A phenylalanine on an exposed loop is the landmark of this site: it gives a binder a broad, greasy, aromatic surface, with charged residues close by. It belongs to an acetyltransferase (GNAT) family protein from Thermodesulfobacteriota, one of a family of enzymes that typically move an acetyl group from acetyl-CoA to another molecule. The binder is a small protein of three helices and a long C-terminal tail. Its structures and binding changes alike are a model's predictions; nothing here has been measured.

Target sequence: MNFDPSGSQPACQIILATLSEVDRAFSDLKRDMNPDFVHVFLDKMQRYATKPDRALFLARYQNVFIAFSTIIKSSPAPENSDKTTIQLFKNYASVTGLMVLPEFRNQGVASKIVERWEEWTYQNQLAGIWLVTRQMADWYQRCFHFSVHGSTIQHGVKKTILSKAL

Starting design, the first template: MKEILEKLKELAEYLASHPDSDPEVLKKELFKFFEFLKDQGVKVKVSPDQTLSELLMILLDALDKLGIDIDTFIDMFDFEDQ

Predicted complex (target, then binder):
């Protein structure tokens, strides 16, 4: 096996990226990106590496970037959210992306990234984390103790709204 | 400007929610938005021969030139490969 399935250290390092890492990280990660949208993903990585209200996390294994994730201090609540949800999420961080290269999945890389989400959220004085997911709601609940907050439908696609108070 | 932002939000939500759709279907939605931009007096050069990736690059450039904060657009793109 080429990877440690327990996610034991020091198999990869999670770093808070600056712009200086983005081009190499994009080059390493684009093989798992939809080629029709690679420019959108590159722009997203660049903006999350440079703006103060957000963060780009990168996972590095043996000088290769194998995962990235994006988090932002405040994002508008999902369309048609009630007033309670809108008010609650003003004080939450929002996760807007998580990608782990296929051969590194289910090896604890995402767990290390989730720890960095929580650390970053705490350090920024935010009360919790919310996200939407099309197909990974059970994984977030089972592995990381997120709770179902609700659901939304966007252009015929059902998504689950998850949250975790910290 | 408000109407441009509303239609952009609808486009972004559509594209981000249907990333695996036939690129030609997604291009049709982009052309609808580019026609709307042209109706608003925005000068854009697009053609049916361009790929979805090329059209998205043109869109991002056009939004930047309009002074639109493209963070709203790019933040709607969800990637969930863990």
């Amino acid at each position: 096996m080429n990877f440690d399935p327990s996610g034991s250290q020091p198999a990869c390092q999670i770093i808070l990226a600056t712009l200086s890492e983005v081009d190499r990280a994009f080059s390493d990660l684009k093989r798992d990106m939809n080629p029709d949208f690679v420019h959108v993903f590159l722009d997203k990585m660049q903006r999350y590496a440079t703006k103060p209200d957000r963060a780009l996390f990168l996972a590095r294994y043996q000088n290769v970037f194998i995962a990235f994730s994006t988090i932002i201090k405040s994002s508008p609540a999902p369309e048609n959210s009630d007033k309670t949800t809108i008010q609650l999420f003003k004080n939450y961080a929002s996760v807007t992306g998580l990608m782990v290269l296929p051969e590194f999945r289910n090896q604890g890389v995402a767990s290390k990234i989730v720890e960095r989400w929580e650390e970053w959220t705490y350090q920024n004085q935010l009360a919790g984390i919310w996200l939407v997911t099309r197909q990974m709601a059970d994984w977030y609940q089972r592995c990381f103790h997120f709770s179902v907050h609700g659901s939304t439908i966007q252009h015929g696609v059902k998504k689950t709204i998850l949250s975790k108070a910290l | 400007m408000k109407e441009i932002l509303e239609k952009l939000k609808e486009l972004a939500e559509y594209l981000a929610s249907h990333p695996d759709s036939d690129p030609e279907v997604l291009k049709k939605e982009l052309f609808k938005f580019f026609e709307f931009l042209k109706d608003q007096g925005v000068k854009v050069k697009v053609s049916p021969d361009q790929t979805l990736s090329e059209l998205l690059m043109i869109l991002l450039d056009a939004l930047d030139k309009l002074g639109i904060d493209i963070d709203t657009f790019i933040d709607m793109f969800d990637f969930e490969d863990q």

The landmark is target F37. In the starting model, L26 on the binder's helix 2 and L52 and L56 on helix 3 rest against it. Helix 1 brings K9 to target E79, a pairing of opposite charges. The tail, from about position 69 onward, places D71 among target R47, K51 and R54, then runs past target L98, M99 and W139. At each step, try to guess the outcome before reading the result.

What happens with three mutations at once: L to F at position 60 on helix 3, and D to S at position 71 and F to H at position 77 in the tail?
Result: predicted binding is strongly reduced, and the template stays as it is. In the template, L60 touches target V40, D71 forms salt bridges with target R47, K51 and R54, and F77 lies against target F37 and V40. The variant has no reliable modelled placement, so its new contacts cannot be read. One likely factor is that serine has no negative charge to offer those basic residues, but the three mutations are not separated.

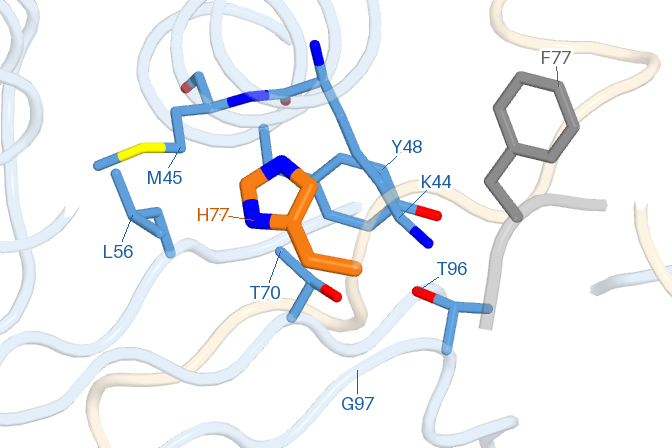
F to H at position 77, laid onto the template's pose, with the old side chain gray, the new one orange and target residues, including K44, Y48 and T96, in blue. Each close-up shows one of several predicted models, with close polar atoms joined by dashes; the description keeps to bonds found in a majority of the models.

Can helix 3 take L to Q at position 52?
Result: the variant comes out far behind in the prediction, so the template is kept. L52 sits against target D36 and F37. With glutamine there, the model finds no placement it can trust. This is a single mutation, so the loss belongs to it; presumably a polar side chain is a poor partner for the phenylalanine.

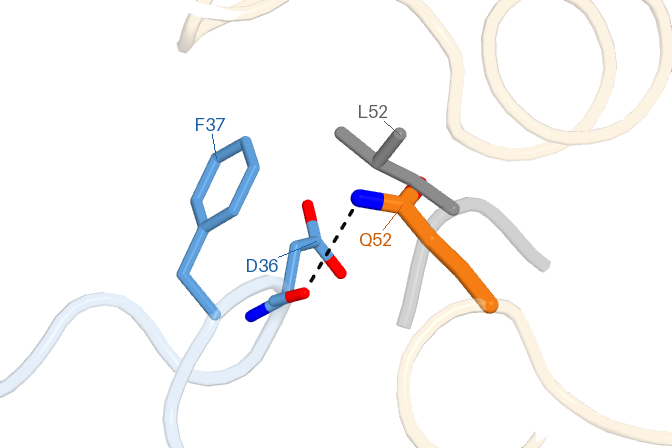
L to Q at position 52, with target D36 and F37.

What if S becomes I at position 53 on helix 3, while D becomes E at position 81 and Q becomes N at position 82, near the end of the tail?
Result: predicted binding drops sharply, and the template does not change. S53 touches target D36, D81 lies near target D32, and Q82 rests on target L98, M136 and W139. No dependable pose emerges for the variant. Glutamate keeps the negative charge of aspartate, so it probably does nothing to ease the repulsion from D32, though any of the three mutations could be to blame.

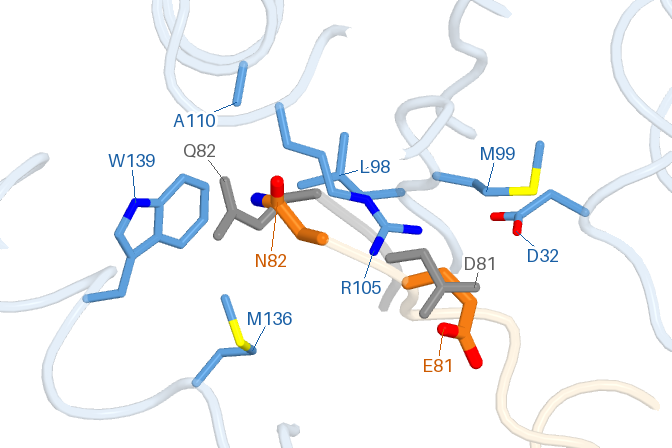
D to E at position 81 and Q to N at position 82, with target residues including D32, L98, M99 and W139.

How does the tail respond to F to G at position 79 together with D to N at position 81?
Result: predicted binding is improved, and both mutations enter the template. F79 had covered several target residues, among them F41, F68 and M99; G79 only grazes F41, L98 and M99. N81 hydrogen-bonds to target R134, and the like charge near target D32 is gone. Removing that charge may help, but the pair was tried together, so neither mutation can claim the gain.

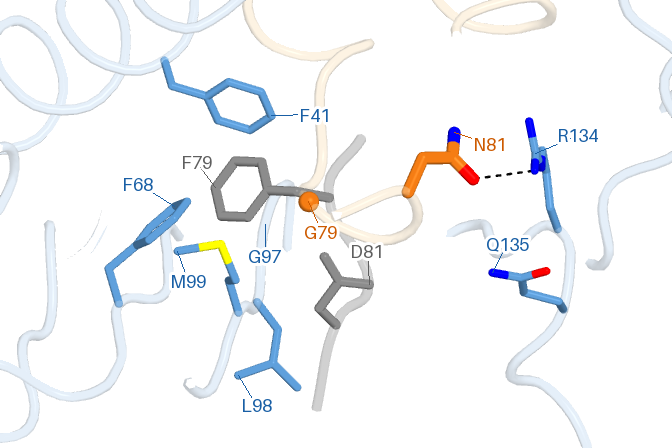
F to G at position 79 and D to N at position 81, with target residues including F41, L98, M99 and R134.

What do S to D at position 53, M to E at position 76 and Q to I at position 82 do together?
Result: the variant comes out ahead in the prediction and becomes the template. D53 keeps its contact with target D36 and adds hydrogen bonds to target H39, both side chain and backbone. E76 makes only slight contact with target V132. I82 now rests on target W139, where a nonpolar side chain plausibly fits better than glutamine. The pose also shifts, so the credit stays shared.

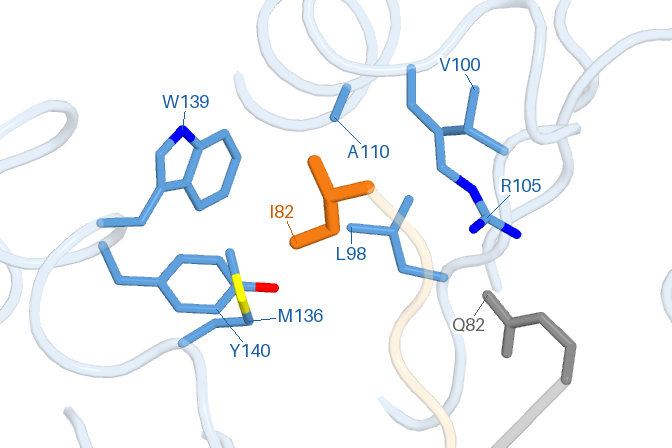
Q to I at position 82, the old binder laid onto the new pose, with target residues including L98, M136, W139 and Y140.

Does the interface accept S to R at position 17 on helix 1 and D to N at position 53 on helix 3?
Result: predicted binding is strongly reduced, so the template stands. N53 still reaches target D36 and H39 and hydrogen-bonds to the backbone of that stretch. Position 17 changes more: S17 had hydrogen-bonded to the backbone of target Q154 and touched target V157, while R17 merely brushes target H155 and G156. Arginine's bulk is a likely suspect, but the two mutations are not tested apart.

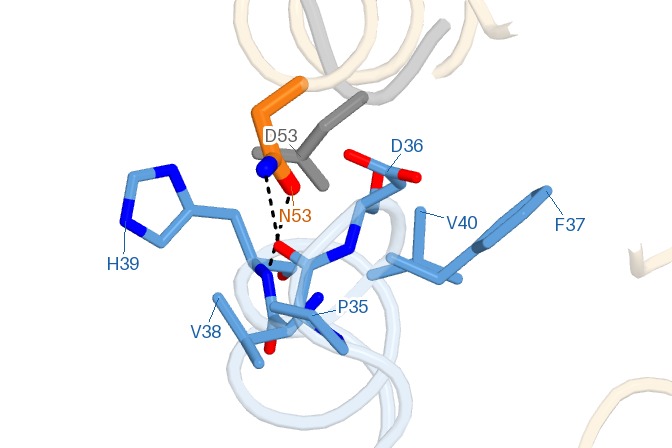
D to N at position 53, with target residues including P35, D36, V38 and H39.

Position 52 again: what about L to V?
Result: predicted binding is improved, and V52 joins the template. The valine keeps its contact with target D36 but gives up the one with target F37, which L15 on the binder's helix 1 now touches instead. H18 loses its packing against target H155. Valine is smaller than leucine but still nonpolar, which may be why it is tolerated where glutamine is not. The contacts alone do not explain why it does better than leucine.

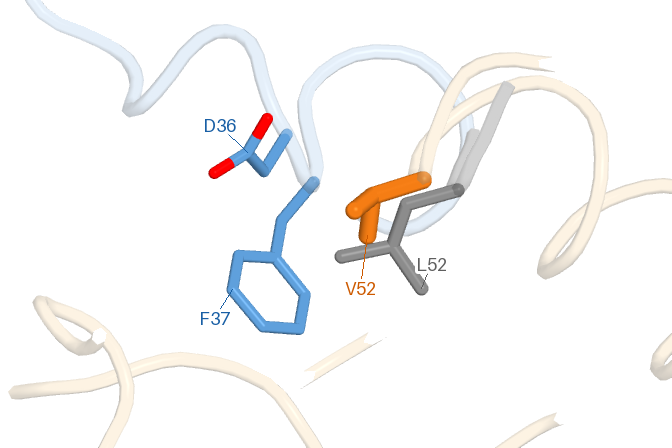
L to V at position 52, with target D36 and F37.

What does I to E at position 82, the binder's final residue, do?
Result: the variant falls far behind in the prediction, and I82 remains in the template. The isoleucine lies against target L98, M136 and W139. The model cannot settle the glutamate variant into a trustworthy pose. A negative charge is probably unwelcome against such a largely nonpolar patch, and here the mutation stands alone.

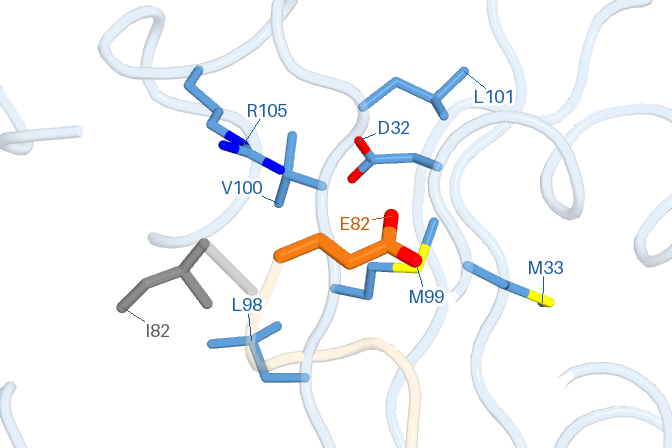
I to E at position 82, laid onto the template's pose, with target residues including L98, M99, V100 and R105.

What follows from M to K at position 57 on helix 3, combined with T to R at 72, F to I at 73 and I to V at 74 in the tail?
Result: predicted binding is improved, and all four mutations are carried forward. K57 touches target H39 just as M57 did. R72 is the visible change: it forms a salt bridge with target D53, rests on target I72 and hydrogen-bonds to the backbone of target K73 and S74, despite lying near target R54. Positions 73 and 74 have no lasting contact. The new opposite-charge pair may contribute, but the gain belongs to the set.

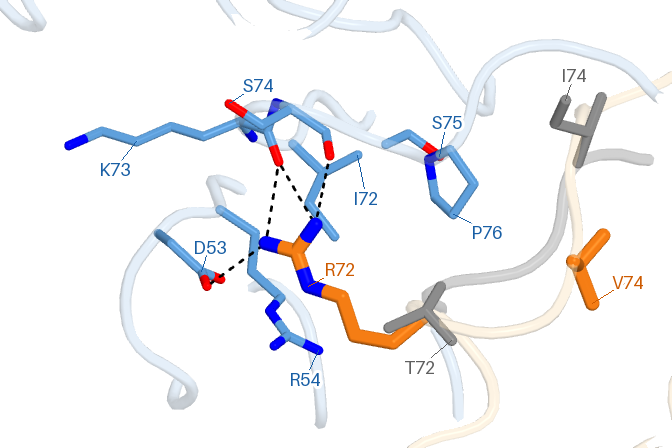
T to R at position 72 and I to V at position 74, with target residues including D53, R54, I72 and K73.

Is F to Y at position 77, a small change on paper, acceptable in the tail?
Result: predicted binding is strongly reduced, and F77 stays in the template. The phenylalanine rests on target T96 and G97; the tyrosine only skims target N34. The whole pose moves, and helix 1 loses contacts, including the S17 hydrogen bond to target K159. Tyrosine is still aromatic, so the added polar hydroxyl is the likely problem.

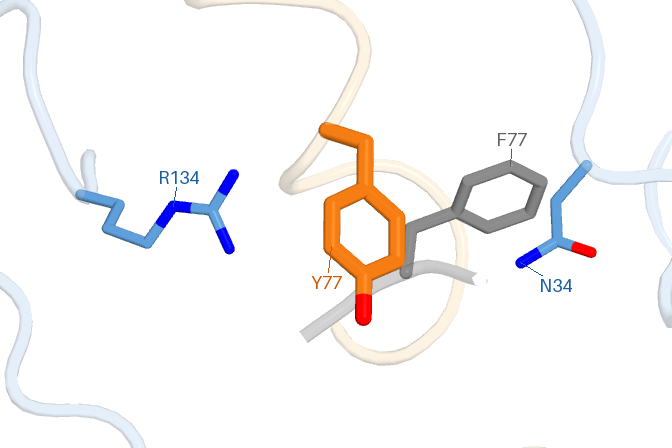
F to Y at position 77, the old binder laid onto the new pose, with target N34 and R134.

Does helix 1 notice E to Q at position 10?
Result: predicted binding is essentially unchanged, so the template is kept. Position 10 uses its backbone to hydrogen-bond to target H155, and it still does. This contact does not come from the side chain, which probably explains why losing the charge matters so little. Elsewhere, E76 loses its salt bridge with target K159, at no visible cost.

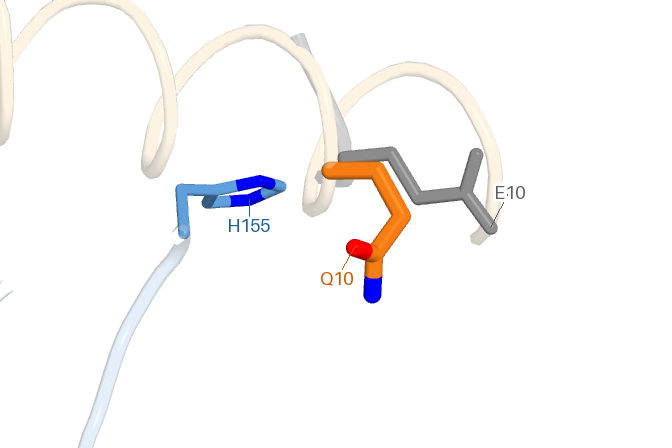
E to Q at position 10, with target H155.

What if Y becomes F at position 14 on helix 1, L becomes E at 66 on helix 3, and the tail takes R to V at 72 and I to N at 82?
Result: the variant comes out far behind in the prediction, and the template holds. F14 still touches target H155, and position 66 has no lasting target contact either way. V72 loses the salt bridge with target D53 and the backbone hydrogen bonds. N82 keeps target M136 and W139 but drops L98. Asparagine's polarity may suit that patch poorly, though the mutations cannot be judged separately.

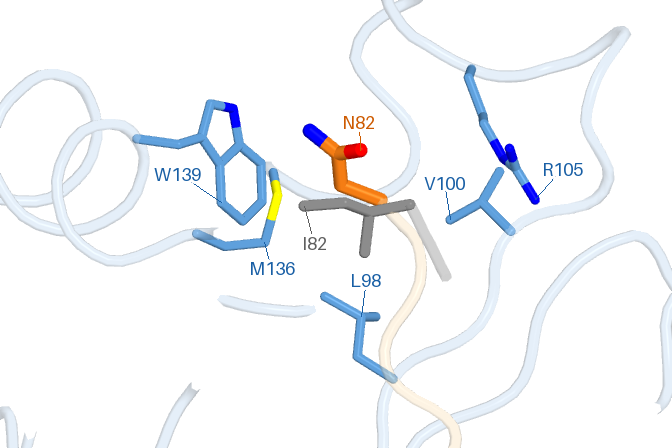
I to N at position 82, with target residues including L98, M136 and W139.

Can helix 1 tolerate K to D at position 9?
Result: predicted binding collapses, and K9 is retained. The lysine forms a salt bridge with target E79. Aspartate would set a negative charge facing another, so repulsion is the natural inference. The model gives no pose firm enough to show what replaces the lost contact.

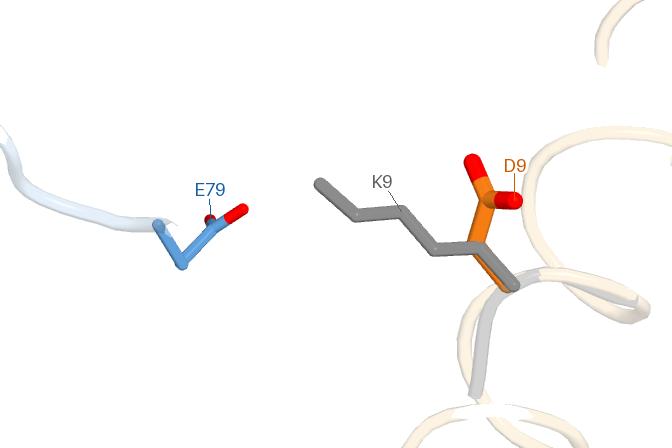
K to D at position 9, laid onto the template's pose, with target E79.

How does helix 1 fare with Y to F at position 14 and S to K at position 17?
Result: predicted binding is reduced, clearly though not drastically, and the template stays. S17 hydrogen-bonds to target K159 and to the backbone of target Q154, and touches target V157. K17 has none of these and leans on target H155 instead, while F14 loses its own contact with H155. Lysine is larger than serine and carries the same charge as K159, a plausible drawback, but the two mutations came together.

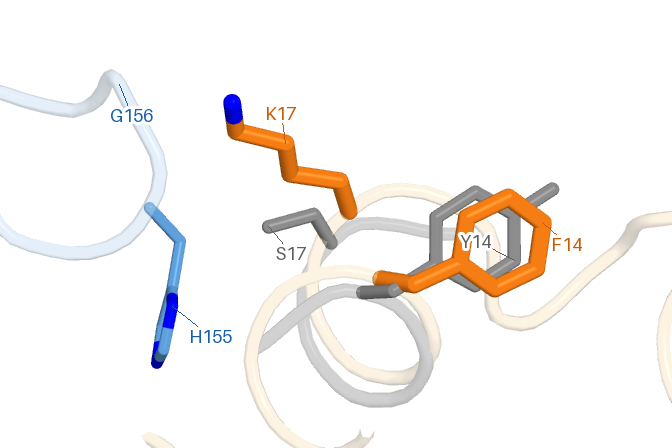
S to K at position 17 and Y to F at position 14, the old binder laid onto the new pose, with target H155 and G156.

What of P to I at position 23 on helix 2, K to P at 57 on helix 3, and D to E at 71 and E to A at 80 in the tail?
Result: the variant comes out far behind in the prediction, leaving the template as it was. P23 barely meets target D36, K57 touches target H39, D71 pairs with target R47 and R54, and E80 hydrogen-bonds to target T133 and Y140. The variant's pose is too uncertain to interpret. Alanine cannot replace glutamate's polar contacts, which may be part of the loss, but four mutations share it.

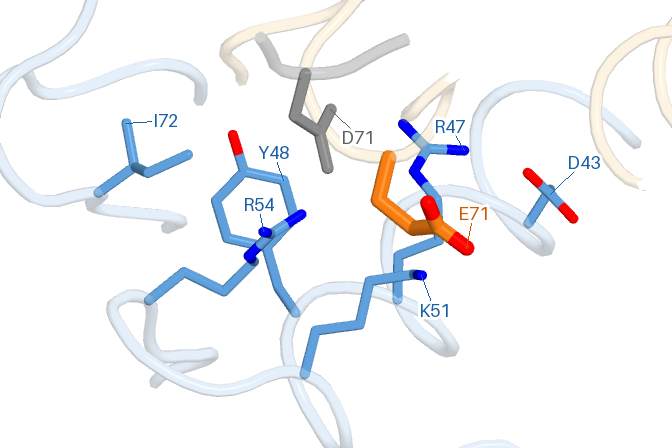
D to E at position 71, laid onto the template's pose, with target residues including R47, Y48, K51 and R54.

Will the template take H to N at position 18, just after helix 1, K to E at 57 on helix 3 and D to Y at 78 in the tail?
Result: predicted binding is strongly reduced, and none of the three is kept. H18 hydrogen-bonds to the backbone of target H155, K57 lies against target H39, and D78 has no lasting contact. Again the model offers no clear pose. Tyrosine is far bulkier than aspartate and may not fit at 78, but the contacts do not single out a cause.

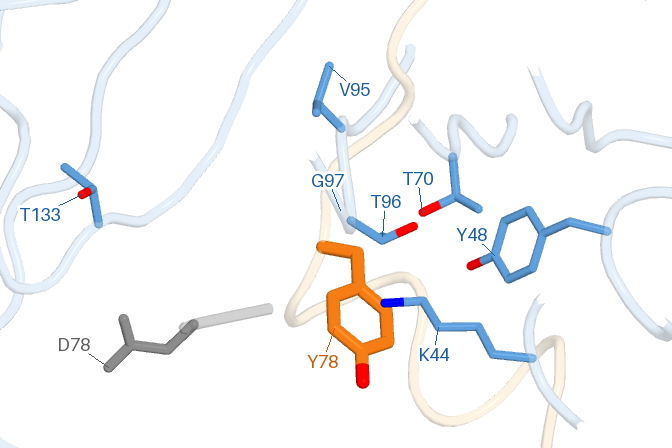
D to Y at position 78, laid onto the template's pose, with target residues including K44, Y48, T96 and T133.

What does D to T at position 71 do by itself?
Result: predicted binding is strongly reduced, so D71 stays in the template. The aspartate forms salt bridges with target R47 and R54 and touches target Y48. The threonine instead meets target V40 and F41 and hydrogen-bonds to target K44, in a different overall pose. Losing the negative charge is the likely reason: the new contacts do not make up for it.

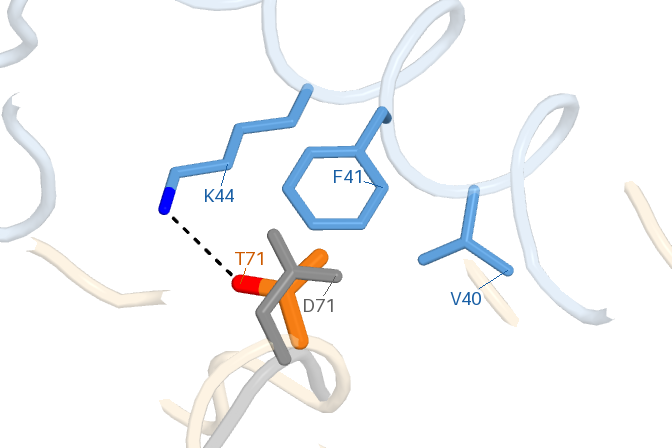
D to T at position 71, the old binder laid onto the new pose, with target V40, F41 and K44.

And E to D at position 76, which shortens the side chain but keeps its charge?
Result: predicted binding is practically the same, and the template keeps E76. The glutamate touches target V132, hydrogen-bonds to target Q154 and forms a salt bridge with target K159; the aspartate merely grazes V132. R72 also loses its salt bridge with target D53. Since the prediction hardly moves, these contacts appear to be helpful extras at most.

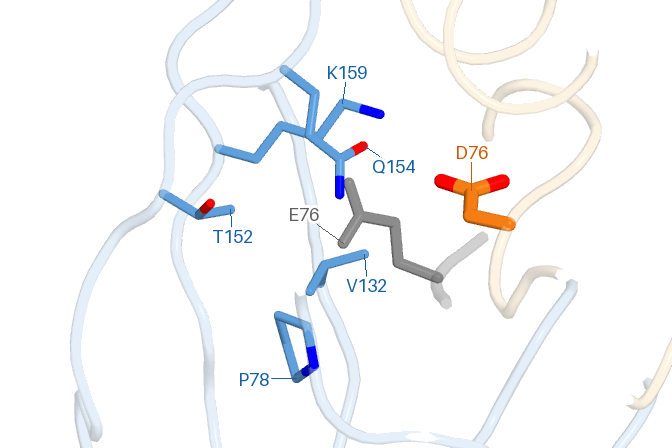
E to D at position 76, with target residues including V132, Q154 and K159.

The best design overall is the template that took its final form with K57, R72, I73 and V74, on top of V52, D53, E76, G79, N81 and I82. Its predicted binding is far stronger than the starting design's.

Final design: MKEILEKLKELAEYLASHPDSDPEVLKKELFKFFEFLKDQGVKVKVSPDQTVDELLKILLDALDKLGIDIDRIVDEFDGENI

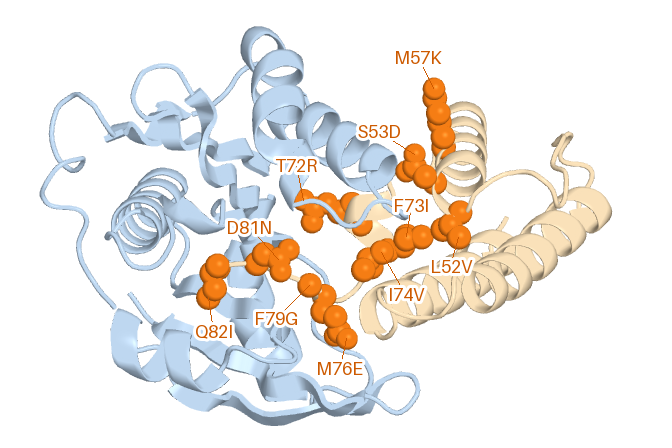
The whole final complex, target pale blue and binder pale orange, with the side chains that differ from the start as orange spheres.

What does this target want from a binder? The predictions favor matching charges first. Position 9 needs a positive side chain for target E79, and position 71 needs aspartate for target R47 and R54; single mutations that remove either charge are costly. Near target D32, asparagine at 81 looks safer than an acid, though it was only tested in company.

Next come the nonpolar contacts. Position 52, beside target D36 and F37, favors a modest nonpolar side chain, valine over leucine, and not glutamine. Position 77 favors plain phenylalanine; even tyrosine is too much. Position 82, against target L98, M136 and W139, favors isoleucine and rejects glutamate, while asparagine there appears only in combinations that fail.

Position 17 seems to want a small polar residue such as serine, since both long, positively charged replacements do worse, each alongside another mutation. Aspartate at 53, near target H39, and arginine at 72, near target D53, belong to sets that improve the prediction, but their own shares are unknown. Positions 10 and 76 are forgiving of the mild changes tried. The main things to avoid are reversed charges, polar groups against greasy patches, and judging a mutation by its contacts alone.